# Side-chain swaps in an antibody Fv modelled against a DUF1617 family protein

The target was a DUF1617 family protein from Lactobacillales: MTQITIETKQKMIYFYQLISAVKARGRQSRAITKFGKLLTEKLGELQEDEKELIARFFEVTEDGNAKKDDEGNLVLLDDAILEDYDAEWDDLHAESVVIDLTEYHPYLTHLISGLLDWNQELSGADAVIYDELLDQLEEIGTEDAE

The starting Fv, numbered sequentially along each chain, was: VH: QVQLLESGAELARPGASVKLSCKASGYFFIYSSMQWVRQRPGQGLEWIGAIFPLYQIIRYSQKFKGKATLTADTSSSTASMQLSSLASEDSAVYYCARALDGFMYWGQGTSVTVSS VL: DIQMTQSPSSLSASLGGKVTITCKANQDVKNYVAWYQHKPGKGPRLLIYYASNRASGISSRFSGSGSGRDYSFSISNLEPEDAATYYCLQPRHMRQTFGGGTKLEIK

This is the structural model for those sequences.
């Protein structure tokens, strides 16, 4: 089974930003766009989990956004504890995510080449996160290249 | 690449207000919290507050409630902090910083000087 | 509220030596501890994240360890540019908690 595991959902958010910024043509552009769609589906799932979490700690509008009082402060529910919200938020975003690449596999080589051809200077944690994505993709490409 | 461009140095009188800005680029502005931190001369780093623009969530350090007001303009990817009722002890360097996955990406700092 | 107690507040050491700085949390922080170097006129520089991982481009002279509530940071083979203030940080989604800082002087 062809899949990648993104170590944290916070890294998945970064990968989505990365994919959205890549400039490419032809088959590389198509591969990047299709990969972005896979990430968008997982991002949507995360956003629903975030809204559910927020609603457990704060009063929310009908749209699911936290309400603010007249001074602009969040309206905490009576028994809610901000430290627990912070902890649960961090735990949610530290969860891994698995992306199934079985149907995506024909585009994998073009995705890898599109990312490698992308001339963007990255530094610090951005470079580490980018390299982690490429390493996983290249590992899958090697295993499947018979 | 992540870039945080902070507004220029401020000179203010006691009792005045200033608004510091932090223009972000190179990342998904609304999906990361923006943190504000200050350092007074000879002192350590003090956390002021944070804003998470996607859900309009704002949190302040207890010390800075009523002193600092955080906003974010998603159309311009700009976070701002207004400091009110300035006193000499508010003279400091103020940083914005983007937090992602345990990392902080810092701006260059904005000096605020409050003098009579 | 999470609190980080950093020790010592200042430290003086010789070139080529080794120093160790500690941070104790008031509760289990699950290795979410980072170490920063801060020099006047510059933004803080990330050295160590998640208790023990070196940031990209950081010399192996810098190391971190610990778990639960007790965390340590070390610099070996001290160089003149290591003179700085060092902070532990507990990062959270909507809050950052700093230790009090350790001013390192190289004599």
């Amino acid at each position: 089974m062809t899949q990648i595991t993104i170590e944290t959902k916070q890294k998945m958010i970064y990968f989505y930003q990365l994919i959205s910024a890549v400039k490419a043509r032809g088959r590389q552009s198509r591969a990047i766009t299709k990969f972005g769609k896979l990430l968008t589906e997982k991002l949507g799932e995360l956003q629903e989990d975030e809204k559910e979490l927020i609603a457990r700690f704060f009063e929310v509008t009908e749209d699911g956004n936290a309400k603010k009082d007249d001074e602009g402060n969040l309206v905490l529910l009576d028994d809610a504890i901000l430290e627990d919200y912070d902890a649960e938020w961090d735990d949610l975003h530290a969860e891994s995510v698995v992306i199934d690449l079985t149907e995506y596999h024909p585009y994998l080589t073009h995705l890898i080449s599109g990312l490698l051809d992308w001339n963007q200077e990255l530094s610090g944690a951005d470079a580490v996160i980018y390299d982690e994505l490429l390493d996983q993709l290249e590992e899958i490409g090697t295993e499947d290249a018979e | 690449q992540v870039q945080l461009l902070e507004s220029g140095a401020e000179l203010a009188r006691p009792g005045a207000s200033v608004k510091l800005s932090c223009k972000a680029s190179g990342y998904f502005f609304i999906y990361s919290s923006m943190q504000w931190v200050r350092q007074r001369p000879g002192q350590g780093l003090e956390w002021i507050g944070a804003i998470f623009p996607l859900y309009q969530i704002i949190r302040y350090s207890q010390k800075f409630k009523g002193k600092a007001t955080l906003t974010a303009d998603t159309s311009s990817s700009t976070a701002s902090m207004q400091l009110s009722s300035l006193a000499s002890e508010d003279s400091a360097v103020y940083y914005c910083a983007r937090a992602l996955d345990g990392f902080m990406y810092w701006g260059q700092g904005t000096s605020v000087t409050v003098s009579s | 509220d999470i609190q980080m107690t950093q020790s010592p507040s200042s430290l003086s050491a010789s070139l080529g030596g080794k120093v160790t700085i500690t941070c104790k949390a008031n509760q289990d922080v699950k290795n979410y501890v980072a170490w920063y170097q801060h020099k006047p006129g510059k933004g803080p520089r990330l050295l160590i994240y998640y208790a023990s991982n070196r940031a990209s481009g950081i010399s192996s002279r810098f190391s971190g360890s610990g778990s639960g509530r007790d965390y340590s940071f070390s610099i070996s083979n001290l160089e003149p540019e290591d003179a700085a203030t060092y902070y532990c940080l507990q990062p959270r989604h909507m809050r950052q908690t700093f230790g009090g800082g350790t001013k390192l002087e190289i004599k």

Every structure and every effect on binding reported here was computed, and none was measured.

## CDR-H2 and CDR-L3 at the target's acidic residues

The first mutant was heavy R59→K, in CDR-H2, where the arginine lay against target L82 and formed salt bridges with E83 and D86. The swap was predicted to impair binding severely, and no reliable complex emerged. Since lysine keeps the charge, the site probably depended on arginine's reach and broad guanidinium group.

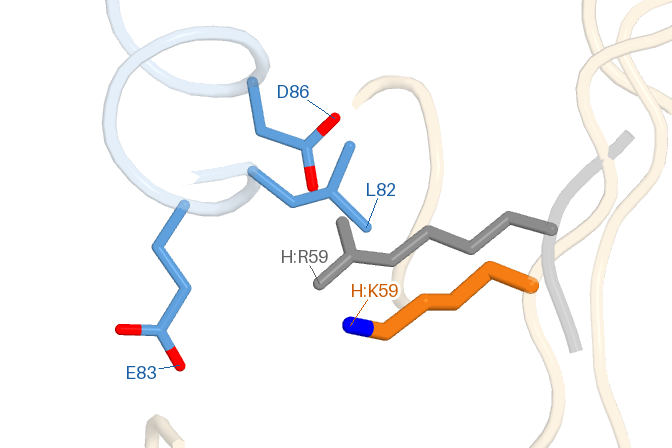
Heavy R59→K beside target L82, E83 and D86, with the old side chain gray, the new one orange and target residues blue. Only one of the repeated predictions is pictured each time, with dashes for its possible hydrogen bonds; the text counts only contacts that most of the models share.

Light H93→N, in CDR-L3, replaced a histidine that rested on target Y85 and W89 and hydrogen-bonded to W89 and, through its backbone, to D90. This mutant was predicted to bind worse, with its placement uncertain. Asparagine's polar amide may have suited the aromatic surface poorly, which need not mean that a ring was required.

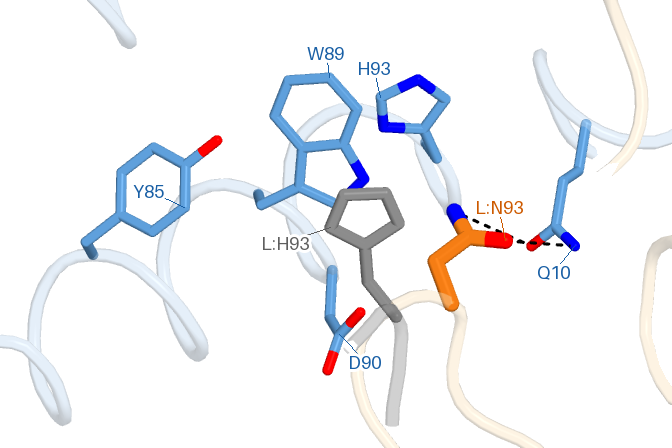
Light H93→N with the target's Q10, Y85, W89, D90 and H93.

Heavy L54→H altered a CDR-H2 leucine that only grazed target Q47 and E50. The result was a large predicted loss and no dependable binding mode. Such slight contacts did not explain the effect.

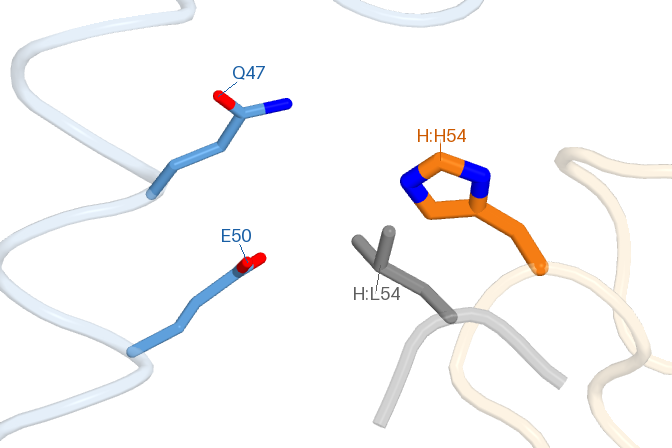
Heavy L54→H near target Q47 and E50.

Light R92→F exchanged a CDR-L3 arginine that lay along target D86 and A87 and paired with D90. It was computed to be strongly unfavorable, and the Fv could not be placed with confidence. A neutral, hydrophobic ring was probably a poor partner for so acidic a surface. The starting design remained the baseline.

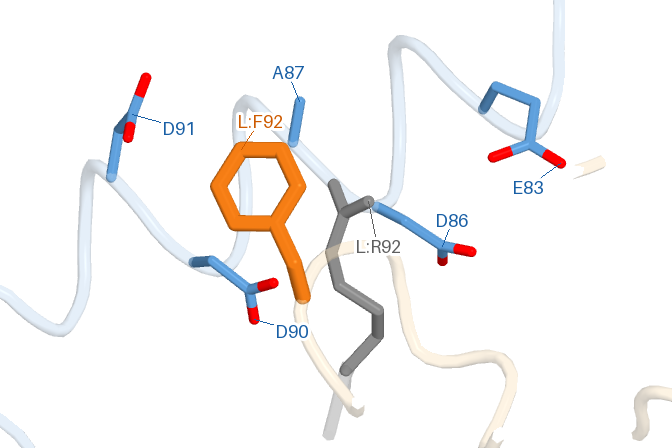
Light R92→F, overlaid on the earlier design's pose, with target E83, D86, A87, D90 and D91.

## CDR-H3, CDR-H1 and neighboring loops

Heavy F103→S removed a CDR-H3 ring that touched target A125. The swap was predicted to improve binding and became the baseline. The serine made no lasting target contact. Heavy Q56 gained a backbone hydrogen bond to target K68, while heavy L100 left Q10 and heavy Y105 lost its bond to the D126 backbone. Shedding bulk may have let the Fv settle differently.

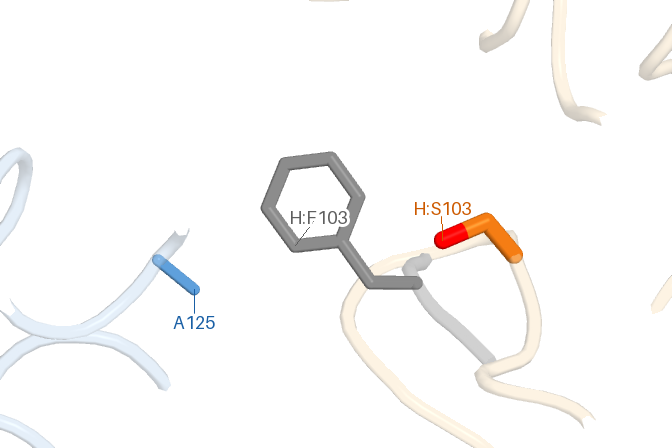
Heavy F103→S beside target A125.

The next mutant combined heavy Y31→L + heavy I58→V + heavy G102→L + light Y32→K. Heavy Y31, in CDR-H1, had contacted target I13 and L43, and heavy I58 had brushed K68 and L74. Heavy G102 had no consistent partner, and light Y32 had skimmed target D90 and A94. The combination gave a predicted gain, and all four swaps were carried forward.

Heavy L31 now met target Y16 and heavy V58 leaned on K68, whereas heavy L102 stayed clear of the target and light K32 only grazed D90. Heavy F28 also reached target S20. Light R92 lost its contacts with target D86 and D90, so that salt bridge appeared dispensable, and light D1 lost a backbone bond to E83. Better heavy-chain packing may have compensated, but no swap could be credited alone.

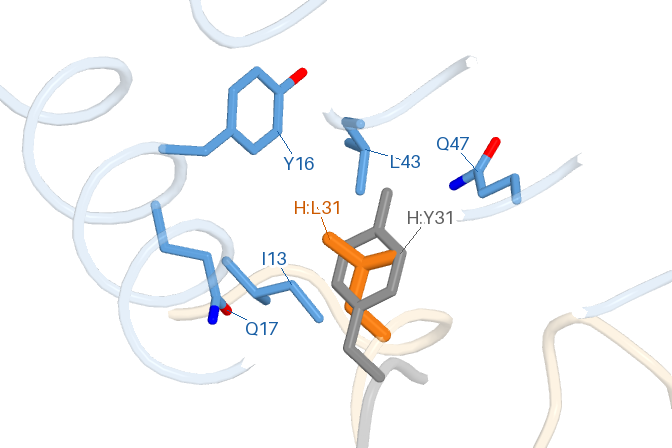
Heavy Y31→L with target I13, Y16, Q17, L43 and Q47.

In heavy I57→L + R59→Y + D101→G + Y105→Q, the outgoing I57 had touched target I54, and R59 had held L82 and D86. Heavy D101 had contacted target Q10 and made a backbone hydrogen bond to Y14, while heavy Y105 lay loosely near G124 and A125. The mutant was predicted to bind far worse, without a credible complex, and was discarded. Losing heavy R59 was a plausible cause, given the lysine result, although the other swaps may have contributed.

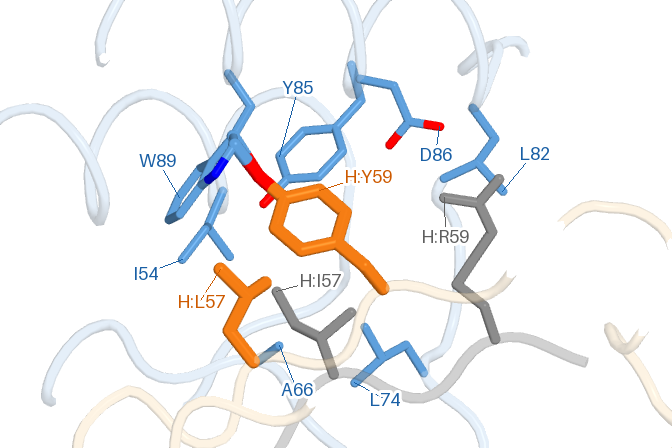
Heavy I57→L + R59→Y among target I54, A66, L74, L82, Y85, D86 and W89.

Heavy F28→I changed a CDR-H1 ring that covered target Y16, Q17 and S20, with a backbone hydrogen bond to Q17. This swap was computed to be favorable and entered the baseline. Isoleucine kept the packing on target Y16 and Q17, and heavy L31 gained contact with Q17, although light H93 lost a hydrogen bond to Y85. The smaller side chain may have let CDR-H1 sit closer to this helix.

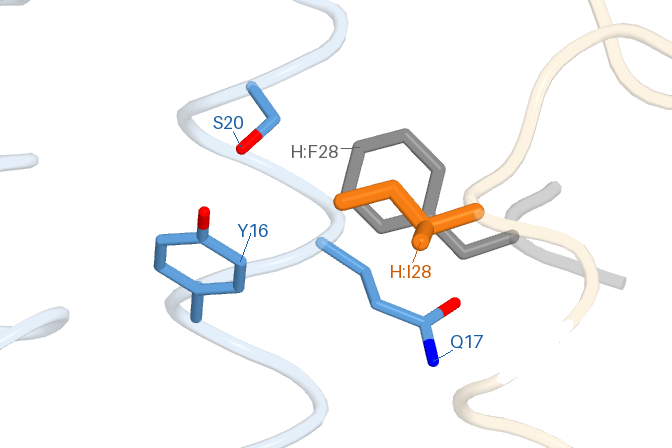
Heavy F28→I against target Y16, Q17 and S20.

## The surfaces around target Y14, Y16 and W89

Heavy L31→Y + heavy F52→Y + heavy L100→D + light H93→S spanned several loops. Heavy L31 had contacted target I13, Y16 and Q17, and heavy L100 had rested on Y14. Heavy F52 and light H93 both lay against target W89, the histidine also hydrogen-bonding to it. A predicted loss followed, and the baseline stood.

Heavy Y31 touched target Y16 and L43 and hydrogen-bonded to Q47. Heavy Y52 and D100 kept their predecessors' partners, but light S93 scarcely reached target W89 and D90. Although heavy Y55 gained contact with W89, CDR-H2 lost contacts with target N65, A66 and L74. That loosening, or a charge placed against target Y14, could have accounted for the result.

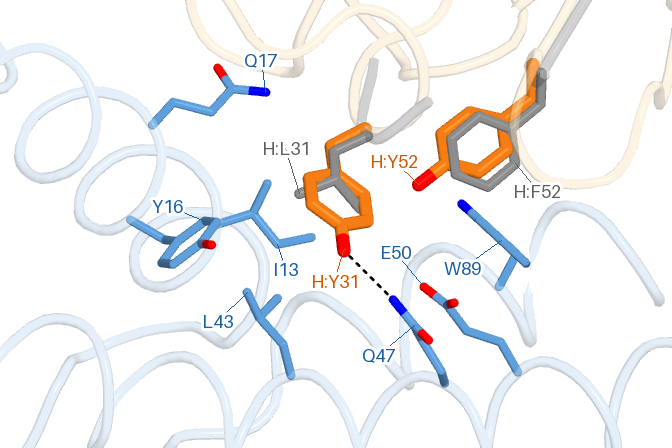
Heavy L31→Y + F52→Y with target I13, Y16, Q17, L43, Q47, E50 and W89.

Another mutant carried heavy I28→V + heavy Y55→E + heavy R59→L + light Y49→F. Heavy I28 had touched target Y16 and Q17, heavy R59 had engaged L82 and D86, and the framework residue light Y49 had met V128. Heavy Y55 had lain across target E50, K51 and I54, hydrogen-bonding to E50 and the backbones of Q47 and A66. The set was predicted to impair binding greatly and gave no trustworthy structure. A glutamate beside target E50 would be expected to repel it, but the simultaneous loss of heavy R59 obscured the cause.

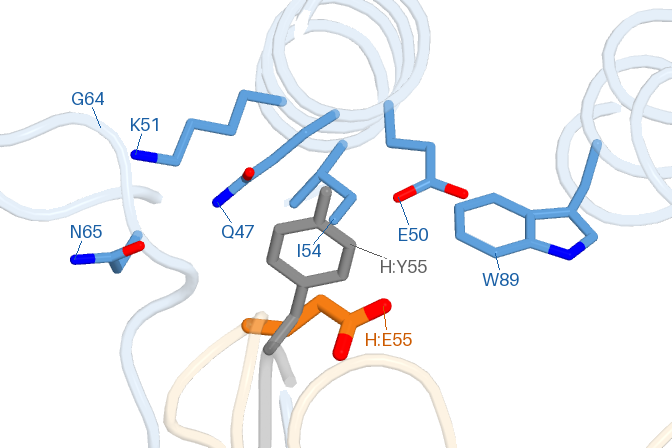
Heavy Y55→E with target Q47, E50, K51, I54, G64, N65 and W89.

Heavy L31→T + light Y49→S + light A55→L + light H93→V replaced, respectively, a contact with target I13, Y16 and Q17, a contact with V128, a CDR-L2 residue with no regular partner, and a contact with W89. The mutant was computed to be highly unfavorable, and its position on the target was unresolved. Thinning the packing at several sites together may have been responsible.

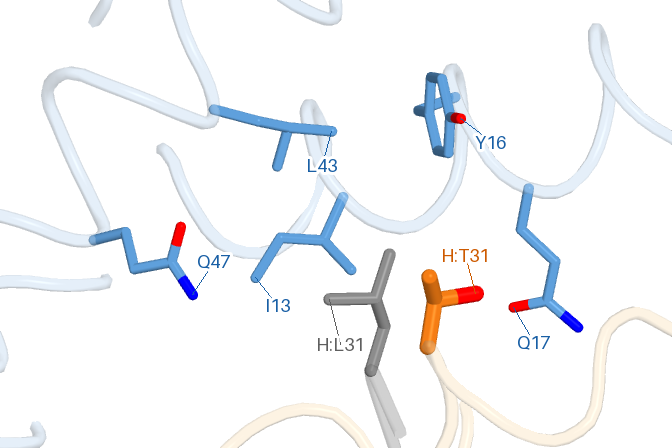
Heavy L31→T near target I13, Y16, Q17, L43 and Q47.

Heavy D101→E lengthened a CDR-H3 side chain that touched target Q10 and Y14, with a backbone hydrogen bond to Y14. Predicted binding was essentially unchanged, and the aspartate was retained. Glutamate preserved the interactions with target Y14 but not Q10, and heavy I57 drew away from L74. A bond made by the backbone would plausibly tolerate the extra length.

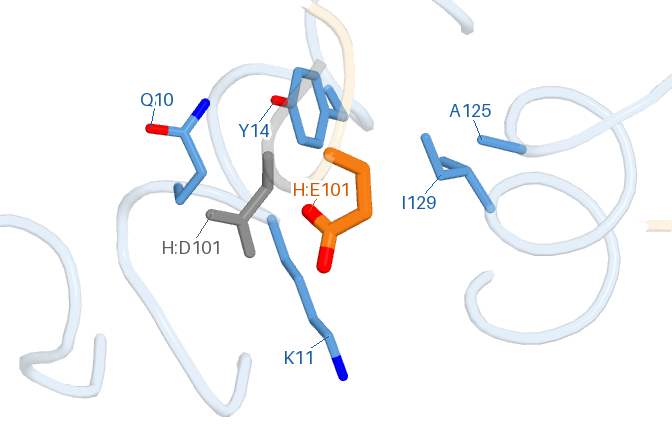
Heavy D101→E with target Q10, K11, Y14, A125 and I129.

Heavy F52→L + light H93→G removed two rings from against target W89, along with the histidine's hydrogen bond to it. The pair was predicted to bind better and formed the new baseline. Heavy L52 still contacted W89, and light G93 made a backbone hydrogen bond to target D90. Heavy Y55 reached target W89, heavy Y105 bonded to the D126 backbone and light R92 paired with E83, while heavy I57 left L74. Reduced crowding around the tryptophan was a possible explanation, though neither swap was tested alone.

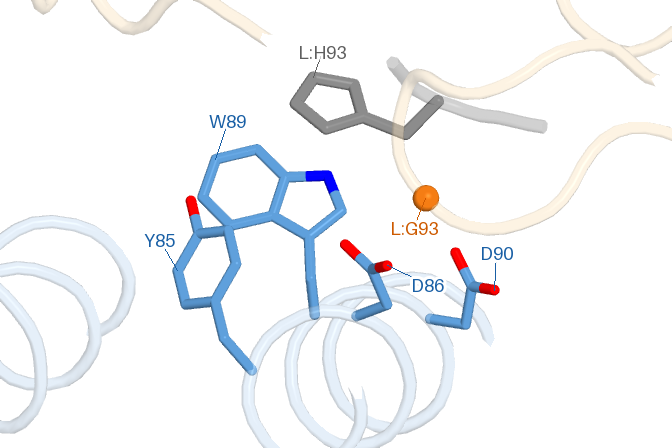
Light H93→G beside target Y85, D86, W89 and D90.

Heavy I28→Y + heavy Q56→D + heavy L100→D + light G93→S was then examined. Heavy I28 had engaged target Y16 and Q17, heavy Q56 had touched N65, heavy L100 had spanned Y14 and A125, and light G93 had bonded to D90. The predicted loss was large, and none of these swaps was kept.

Heavy Y28 added contact with target S20 but lacked the backbone bond to Q17, and heavy D100 retained only Y14. Heavy D56 formed a salt bridge with target K68, light S93 bonded to W89, and light R92 touched D90. Meanwhile, heavy L31 left target Q17, heavy Y55 lost its backbone bond to A66, and light R92 parted from E83. The new polar contacts apparently did not offset these disruptions.

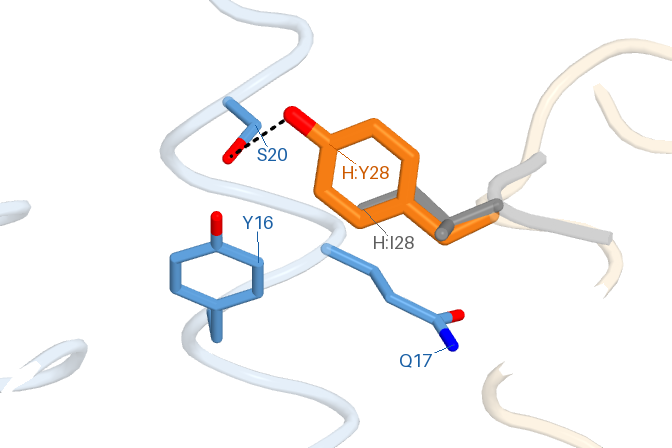
Heavy I28→Y against target Y16, Q17 and S20.

## The interface as a whole

The best design carried heavy F28→I + Y31→L + F52→L + I58→V + G102→L + F103→S and light Y32→K + H93→G. It was predicted to bind far better than the starting Fv, with a confidently modelled interface.

Its sequence was: VH: QVQLLESGAELARPGASVKLSCKASGYIFILSSMQWVRQRPGQGLEWIGAILPLYQIVRYSQKFKGKATLTADTSSSTASMQLSSLASEDSAVYYCARALDLSMYWGQGTSVTVSS VL: DIQMTQSPSSLSASLGGKVTITCKANQDVKNKVAWYQHKPGKGPRLLIYYASNRASGISSRFSGSGSGRDYSFSISNLEPEDAATYYCLQPRGMRQTFGGGTKLEIK

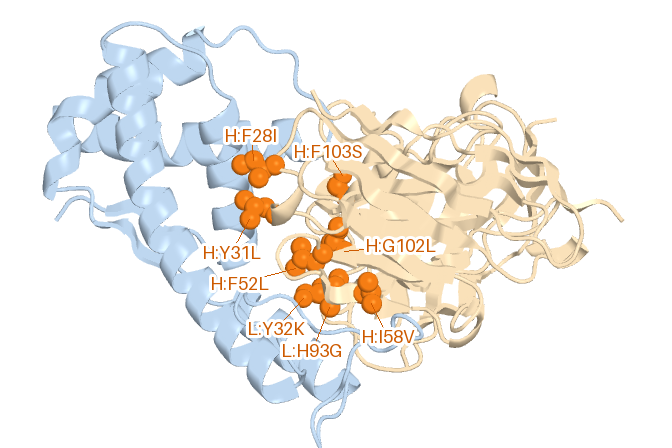
The whole final complex, with the target pale blue, the binder pale orange and side chains that differ from the start as orange spheres.

The predictions favored arginines facing the target's acidic helix, with heavy R59 at D86 and light R92 at E83. They favored compact aliphatic side chains at heavy 28 and 31 against target Y16 and Q17, and a small serine at heavy 103. Around target W89, they preferred heavy L52 together with light G93. Heavy Y55 linked the target's E50 helix, A66 loop and W89, while heavy L100 and an acidic residue at heavy 101 covered Y14, although the need for tyrosine and leucine there was tested only in combinations.

Single swaps argued against lysine at heavy 59, histidine at heavy 54, phenylalanine at light 92 and asparagine at light 93. Combined swaps suggested, less firmly, avoiding acidic residues at heavy 55 and 100 and tyrosine at heavy 28.